Antibody designs against an ArsR family transcriptional regulator

Target sequence: MIKVVMVDIDFEVEAQILKALAHPTRLRIIEILQQEPICVKHIGGLMDVPQANLSQHLSILRNCGIVSCSRDGNRICYSIRDSRAAHILAVLKDHAFDQSV

Starting antibody Fv, numbered sequentially along each chain: VH: QVQLVQSGAELKKPGASVKLSCKASGYTFTDYYISWVKQATGQGLEWIGEINPEDGKTYYNEKFKGRATLTADKSTSTAYMELRSLRSEDSAVYFCARVDSYGALDIWGTGTTVTVSS VL: DIQMTQSPSSLSASVGDRVTITCKASDHIDDFIAWYQQKPGQAPRLLISGLIPGITGVPSRFSGSGTGKDYTLTISSLQPEDFATYYCQQAFGDTMTFGGGTKVEIK

Predicted starting complex, target first:
Amino acid sequence: MIKVVMVDIDFEVEAQILKALAHPTRLRIIEILQQEPICVKHIGGLMDVPQANLSQHLSILRNCGIVSCSRDGNRICYSIRDSRAAHILAVLKDHAFDQSV
Amino acid sequence: QVQLVQSGAELKKPGASVKLSCKASGYTFTDYYISWVKQATGQGLEWIGEINPEDGKTYYNEKFKGRATLTADKSTSTAYMELRSLRSEDSAVYFCARVDSYGALDIWGTGTTVTVSS
Amino acid sequence: DIQMTQSPSSLSASVGDRVTITCKASDHIDDFIAWYQQKPGQAPRLLISGLIPGITGVPSRFSGSGTGKDYTLTISSLQPEDFATYYCQQAFGDTMTFGGGTKVEIK
């Protein structure tokens, strides 16, 4: 007898990840970080947005486990912790949906 | 057992220098920064600076820059803080502490009392 | 430098009380915050690092919360051994800075 193995997906967790990615600035942060971890002296060096707004967006991504950050001397280092964010971004950047017209 | 053991109490005259030691044990010394913190009697906590024992890089509170020198000896797992041109307001307990990835001080030394009196 | 304004400076409480201590940073610190307990004649002891619970040897009644500039330490049910001075600390800026402390006294 062959049993079908069901993939157990926690949709609550997945929904929180999608909610965290539903913002242009947060998608841009994922785009920057998917290439490599980045250590900056000032958070404003990460991308061209107001520093207070950038801190809020990074907090959202960190609290849901998508991004990790740590202190190294006078620099803060940021990296992607959950690779699903990078995979979702890759799907969104595939213009096959746009080119169907 | 992770611990930081500090050198004994120091009594100094104004204008002198003091060099305090902080010996680490129970962990890989070069994996963590060591911070130094001042606490004058009945007062709060003031960060002096920190050192990366791996490469010797240092970061200082501007208030102490030029008077404080942080060093580390990998072969003995010992961090040092030298404070020059001592004044009476330098009388305090000086702590060394291990720095975690959030910049929190997760292991503290026993403290060294420095007394500067004329 | 990022200043940490801690309140209250002191409080009186009874065993079993819920105690709340707050720190307000002068600029965003992005959860780079720590909380310490200090008893007279001792080094400070880390309670909370980066809002993460479960530090070995720290009772679960201690919790940290907050975001941006506003952070809170909560002691859910005060015990006799919790009468001490508490400090917050930020590590986001170039200079680590501490709050002025909160002395928790027995009522």

Every structure here is a model, and every binding outcome is predicted from those models rather than measured.

1. In the starting design, our incumbent, light-chain F92 rests on target I76 and G93 grazes target R71. Which way does predicted affinity move with light-chain F92N/G93S? Result: Downward. No reliable binding geometry emerges. Losing the ring against I76 may hurt, but so may restricting a flexible glycine.

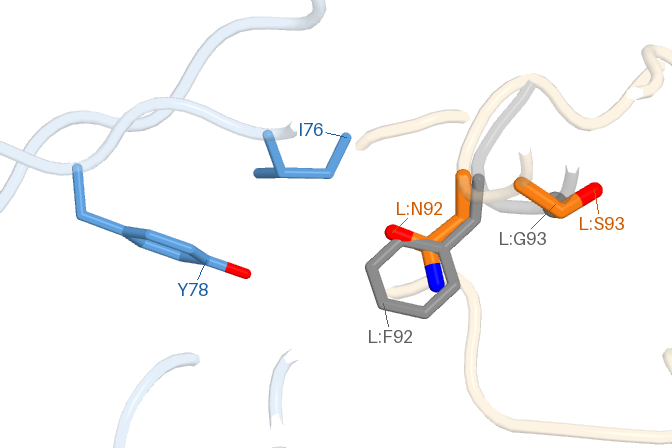
Light-chain F92N/G93S overlaid on the incumbent's pose near target I76 and Y78, with old side chains gray, new ones orange and target residues blue. Each close-up shows one of several predicted models, with close polar atoms joined by dashes; the text goes by what most predictions agree on, which may be fewer bonds.

2. Heavy-chain G103 grazes target R71, light-chain D31 forms a salt bridge with target R62, and light-chain F32 covers target C69, S70, R71 and I76. Would heavy-chain G103A with light-chain D31Y/F32Q outcompete the incumbent? Result: No, it is predicted to lose. The model cannot place it reliably; giving up both a charge pair and a broad aromatic contact is a plausible cause.

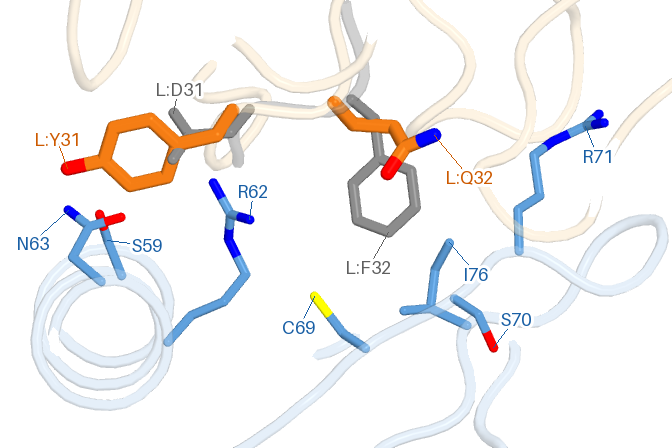
Light-chain D31Y/F32Q overlaid on the incumbent's pose near target R62, C69, R71 and I76.

3. Heavy-chain S101 shares a backbone hydrogen bond with target R71, and light-chain D30 hydrogen-bonds to target S55. Might heavy-chain S101K with light-chain D30E be expected to bind more poorly? Result: No; it should bind better, and becomes the incumbent. Both bonds persist, while light-chain E30 adds a salt bridge and a backbone hydrogen bond to target R62. Glutamate's extra reach probably helps, though the lysine may contribute.

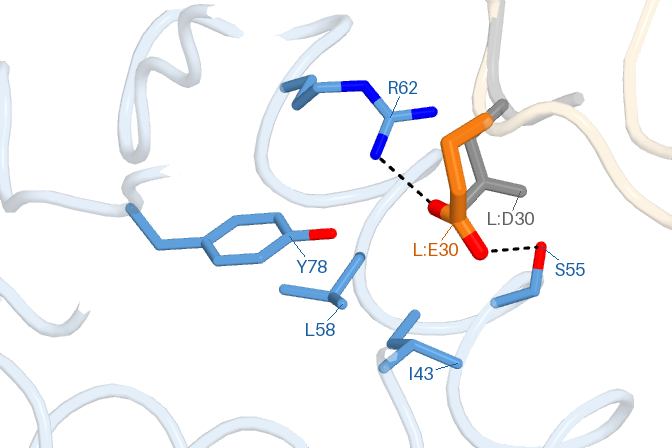
Light-chain D30E near target S55 and R62.

4. Light-chain I52 has no lasting contact, D94 skims target K41, R71 and N74, and light-chain M96 lies against target R71. Where does light-chain I52A/D94E/M96I take predicted affinity? Result: Upward, and these edits carry forward. Light-chain E94 settles against target K41, H42 and N74 and hydrogen-bonds to H42, while the backbones of light-chain G93 and E94 bond to target R71. These gains apparently outweigh looser contact from light-chain I96 and a lost salt bridge between heavy-chain E50 and target R71.

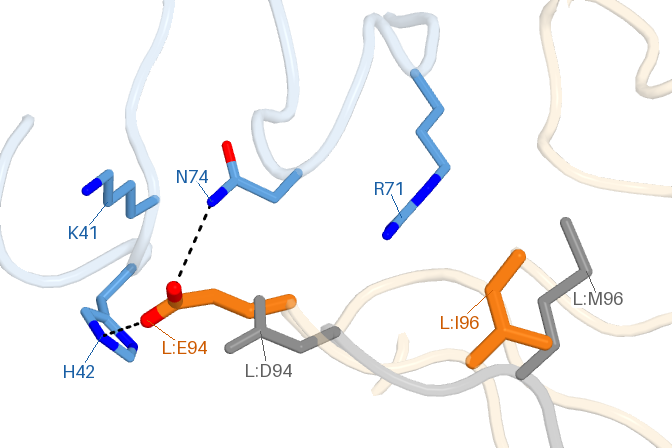
Light-chain D94E/M96I near target K41, H42, R71 and N74.

5. Heavy-chain Y102 brushes target C69 and R71, light-chain H28 lies on target A52 and S55, and light-chain D31 pairs with target R62. Would heavy-chain Y102H with light-chain H28F/D31N beat the incumbent? Result: No, the prediction is that it loses. The first two positions keep their contacts, but neutral light-chain N31 only grazes target R62 and N63, making the missing salt bridge the likeliest cause.

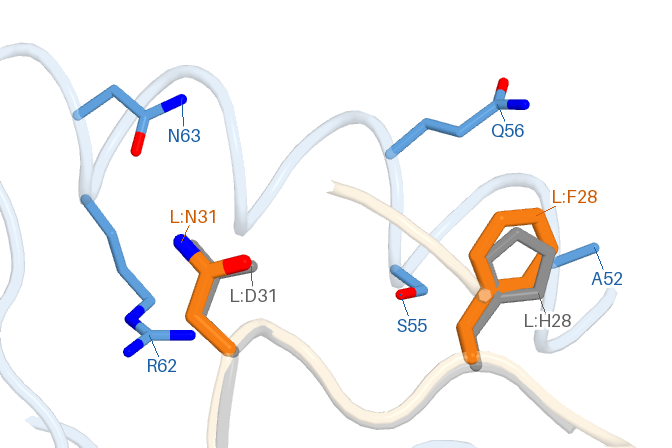
Light-chain H28F/D31N near target A52, S55 and R62.

6. Heavy-chain K101 bonds to target R71 through the backbone, light-chain I96 skims that arginine, and light-chain E94 engages target K41, H42, R71 and N74. Should we expect poorer binding from heavy-chain K101T with light-chain E94D/I96L? Result: Yes, far poorer binding is expected. Heavy-chain T101 keeps the bond and light-chain L96 packs against target R71, but light-chain D94 loses its hydrogen bonds, perhaps for lack of reach. Light-chain H28, E30 and D31 also shed contacts.

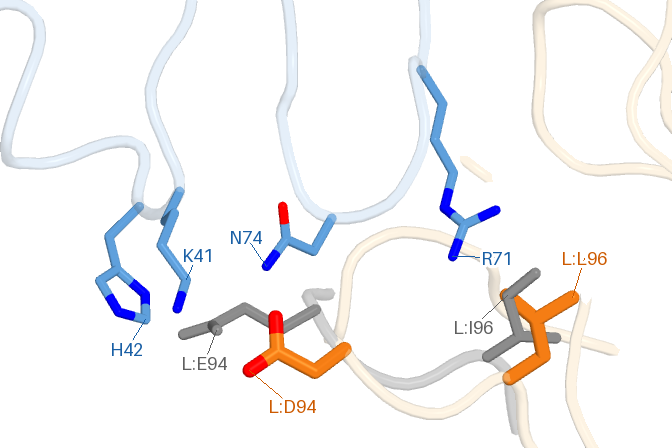
Light-chain E94D/I96L near target K41, H42, R71 and N74.

7. Heavy-chain Y33 hydrogen-bonds to target D72 and G73, light-chain D27 grazes target Q51, and light-chain D31 pairs with target R62. Which way does predicted affinity go with heavy-chain Y33P and light-chain D27E/D31E? Result: It stays about level, and the incumbent remains. Light-chain E31 preserves the salt bridge, but neither heavy-chain P33 nor light-chain E27 holds a contact. The contacts do not explain why losing the tyrosine costs so little.

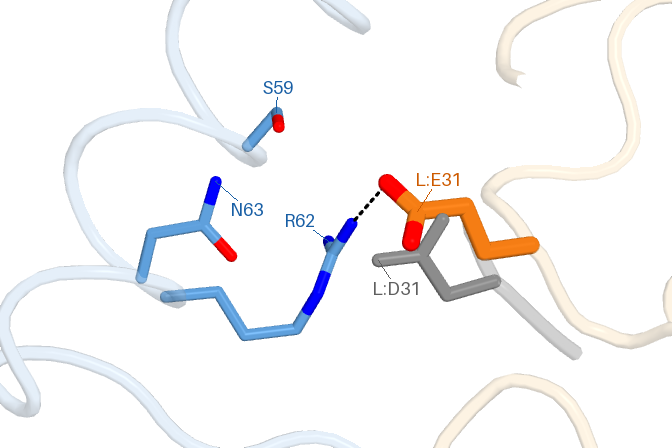
Light-chain D31E near target R62.

8. Light-chain D31 pairs with target R62, light-chain F92 covers target I43 and I76, and light-chain I96 skims target R71. Could light-chain D31E/F92L/I96E outcompete the incumbent? Result: No, it is predicted to lose heavily. Its placement is uncertain. Since design 7 tolerates light-chain E31, suspicion falls on the smaller leucine or the new charge at position 96.

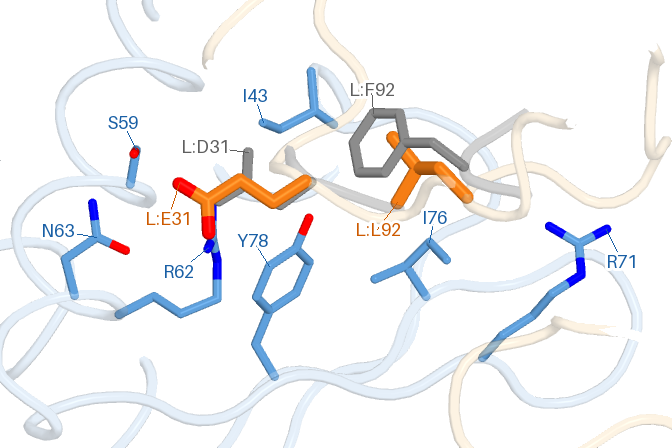
Light-chain D31E/F92L overlaid on the incumbent's pose near target I43, R62 and I76.

9. Heavy-chain V99 and light-chain G54 make no lasting contact, while light-chain F92 covers target I43 and I76. Might heavy-chain V99E with light-chain G54D/F92R bind more poorly? Result: No; better binding is expected, making this the incumbent. Light-chain R92 keeps that packing, adds target H42, and hydrogen-bonds to target Y78 and the K41 backbone. Heavy-chain E99 and E50 both form salt bridges with target R71; light-chain D54 makes no steady contact. Arginine's long stem and polar tip seem to suit this mixed patch, though the added acid may matter as much.

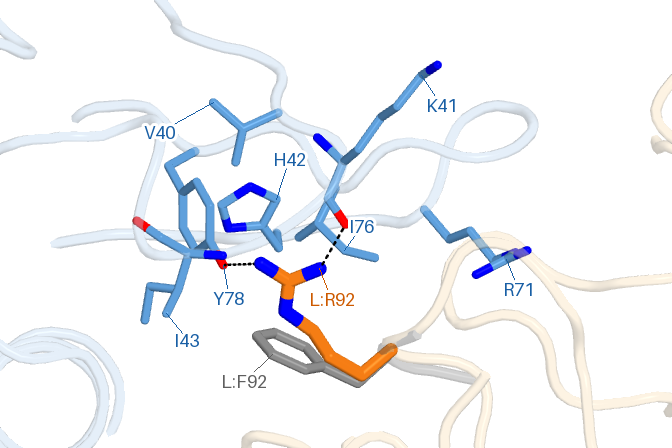
Light-chain F92R near target K41, H42, I43, I76 and Y78.

10. Heavy-chain K101 touches target S70, light-chain L51 rests on target R62, and the backbones of heavy-chain K101 and light-chain A91 bond to target R71. How does predicted affinity respond to heavy-chain K101T with light-chain L51D/A91E? Result: It falls sharply. No dependable complex emerges. Acids near arginines look attractive, but replacing a small alanine with glutamate may crowd the site around target R71.

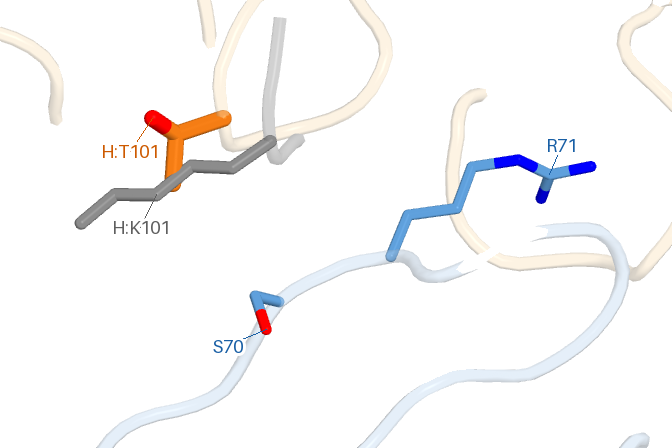
Heavy-chain K101T overlaid on the incumbent's pose near target S70 and R71.

11. Heavy-chain Y59 lies on target G73 and N74, and heavy-chain E99 pairs with target R71. Would heavy-chain Y59V/E99R outcompete the incumbent? Result: No, it should lose by a wide margin. Heavy-chain V59 keeps its contacts. Heavy-chain R99 bonds to the backbone of target R71 but brings like charges together, and heavy-chain E50 loses its salt bridge too. Repulsion is the likely problem.

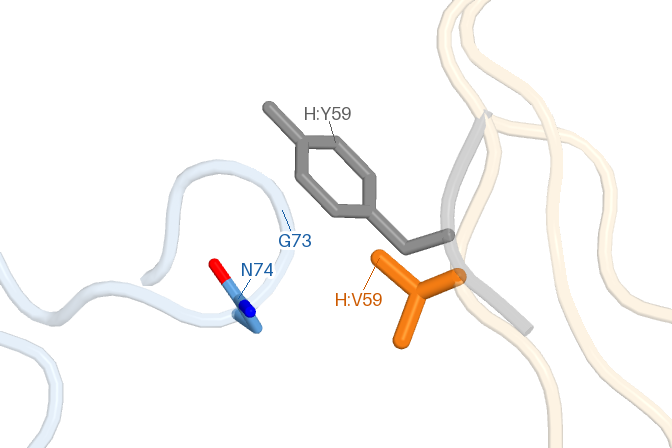
Heavy-chain Y59V near target G73 and N74.

12. Heavy-chain Y33 holds target D72 and G73, heavy-chain E50 pairs with target R71, and light-chain D31 with target R62. Is poorer binding expected from heavy-chain Y33R/E50D with light-chain D31Y? Result: Yes, much poorer. The model finds no convincing arrangement, perhaps because the edits disturb the partners of both target arginines at once.

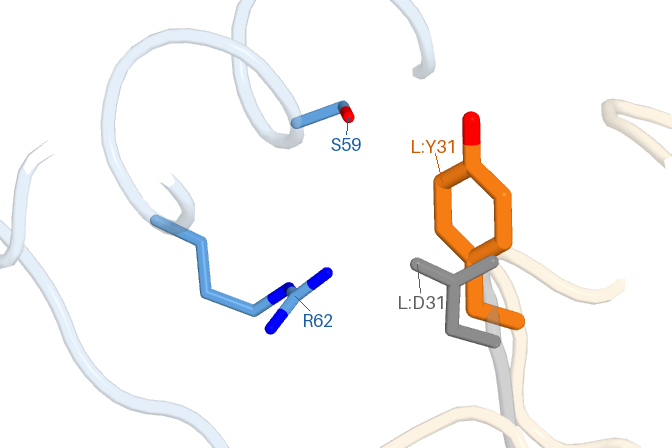
Light-chain D31Y near target S59 and R62.

13. Light-chain E30 now touches target I43 and bonds to target Y78, light-chain D31 pairs with target R62, and light-chain F32 covers target C69, S70 and I76. Which way does light-chain E30Y/D31N/F32L move predicted affinity? Result: Steeply downward. No trustworthy docking appears. The loop gives up two acids and its phenylalanine, and their costs cannot be separated.

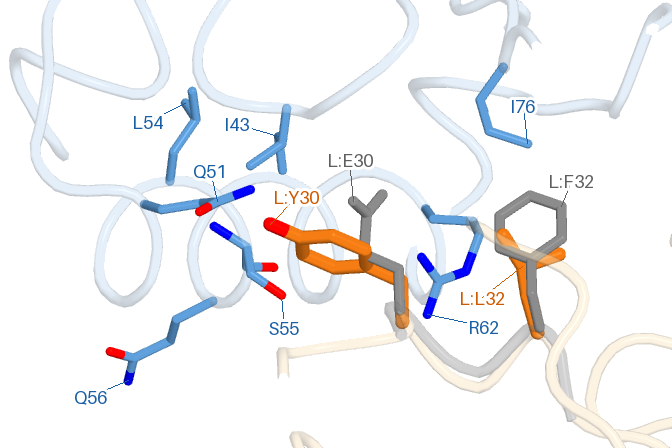
Light-chain E30Y/F32L overlaid on the incumbent's pose near target I43, S55, R62 and I76.

14. Heavy-chain Y33 holds target D72 and G73, light-chain D27 grazes target Q51, and light-chain E94 contacts target R71 and N74 and now pairs with target K41. Would heavy-chain Y33R with light-chain D27E/E94D displace the incumbent? Result: No, a large loss is predicted. Light-chain D94 keeps the salt bridge, but heavy-chain R33 sits close to target R71, and heavy-chain E50 and E99 both lose their bridges to it. Since design 7 tolerates proline here, the added positive charge seems more harmful than the missing tyrosine.

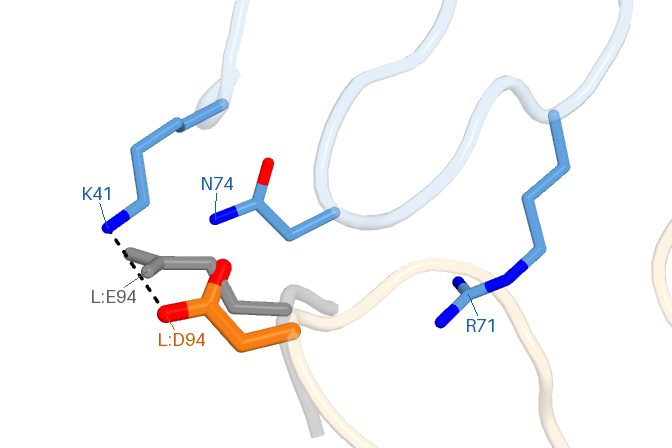
Light-chain E94D near target K41, R71 and N74.

15. Light-chain H28 lies on target A52 and S55, while light-chain E30 reaches target I43 and Y78. Might light-chain H28N/E30D bind more poorly? Result: Yes, weaker binding is expected. Both new side chains merely skim the target, and light-chain D31, F32 and R92 each lose some packing. Smaller residues apparently loosen this edge of the interface.

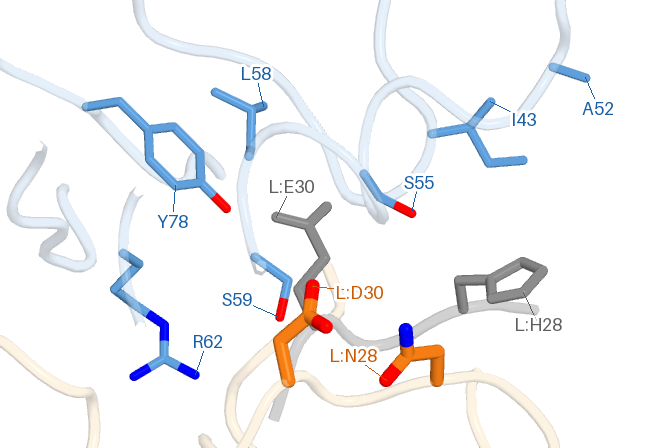
Light-chain H28N/E30D near target I43, A52, S55 and Y78.

16. Light-chain E30 and R92 both contact target I43 and Y78, the arginine also reaching target K41, H42 and I76; light-chain I96 now packs against target R71. Where does predicted affinity go with light-chain E30D/R92F/I96L? Result: Far downward. Light-chain L96 keeps its contact and D30 bonds to target S55 and R62, but light-chain F92 retains only target I76. Heavy-chain E50 also loses its salt bridge. Abandoning the network around target Y78 probably contributes.

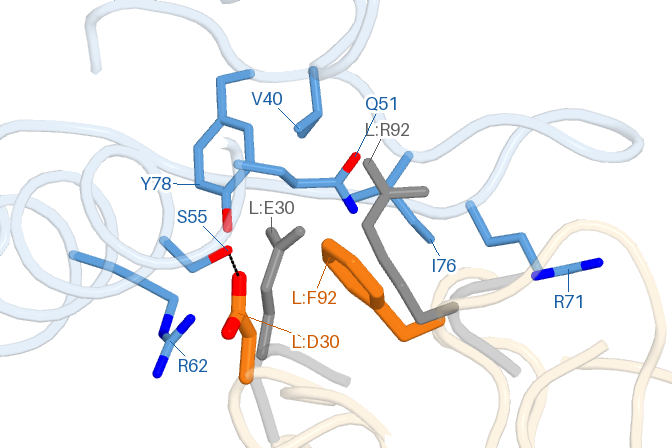
Light-chain E30D/R92F near target S55, R62, I76 and Y78.

17. Light-chain E30 and R92 share target I43 and Y78, while light-chain A52 has no lasting contact. Would light-chain E30D/A52I/R92Y outcompete the incumbent? Result: No, it is predicted to trail badly. Light-chain Y92 touches target I76 and bonds to target S55, light-chain D30 only skims the surface, and heavy-chain E99 loses its salt bridge. Tyrosine's hydroxyl seems a poor substitute for arginine's wider network.

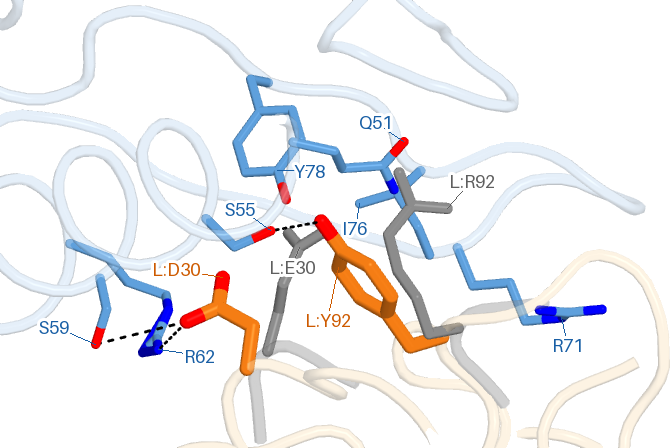
Light-chain E30D/R92Y near target S55, I76 and Y78.

18. Heavy-chain Y33 and Y59 cover target D72 to N74, and light-chain R92 spans target K41 to I43, I76 and Y78. Might heavy-chain Y33V/Y59M with light-chain R92S bind more poorly? Result: Yes, far poorer binding is expected. The complex cannot be modelled with confidence. Serine is presumably too short to replace arginine, though both tyrosines are gone as well.

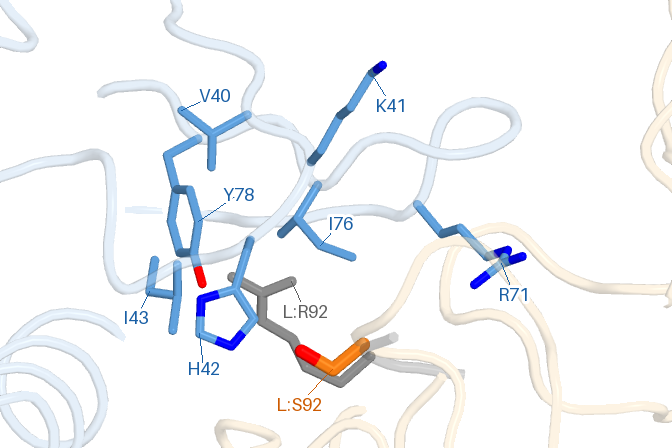
Light-chain R92S near target K41, H42, I43, I76 and Y78.

The best overall is design 9, which has a confidently modelled interface and is predicted to bind far better than the start. It carries heavy-chain V99E/S101K and light-chain D30E/I52A/G54D/F92R/D94E/M96I.

Final sequence: VH: QVQLVQSGAELKKPGASVKLSCKASGYTFTDYYISWVKQATGQGLEWIGEINPEDGKTYYNEKFKGRATLTADKSTSTAYMELRSLRSEDSAVYFCAREDKYGALDIWGTGTTVTVSS VL: DIQMTQSPSSLSASVGDRVTITCKASDHIEDFIAWYQQKPGQAPRLLISGLAPDITGVPSRFSGSGTGKDYTLTISSLQPEDFATYYCQQARGETITFGGGTKVEIK

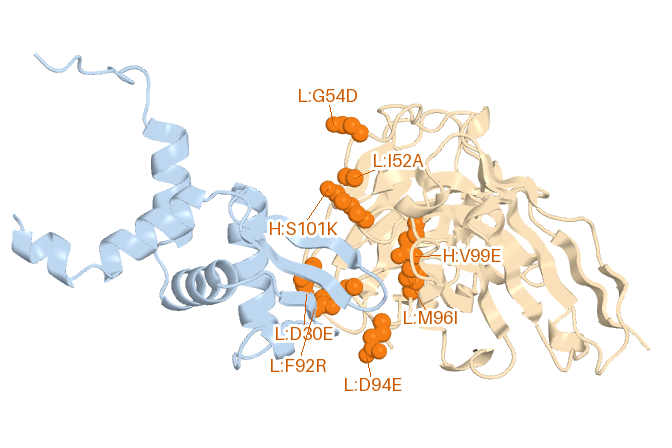
The final complex, target pale blue and binder pale orange, with side chains that differ from the start as orange spheres.

So what does this target want? The predictions favor surrounding target R71 with acids at heavy-chain 50 and 99 and backbone hydrogen bonds from heavy-chain 101 and light-chain 91, 93 and 94. They favor an acid at light-chain 31 for target R62, and glutamate over aspartate at light-chain 30 and 94, reaching target Y78 and K41. Arginine at light-chain 92 combines packing on target I43 and I76 with hydrogen bonds, while light-chain F32 supplies an aromatic face for target C69, S70 and I76. Heavy-chain Y33 and Y59 cover target D72 to N74, although the former appears replaceable.

The predictions disfavor arginine at heavy-chain 33 or 99, a neutral residue at light-chain 31, and shorter side chains at light-chain 30 and 92. Because every design combines edits, each of these preferences remains an inference.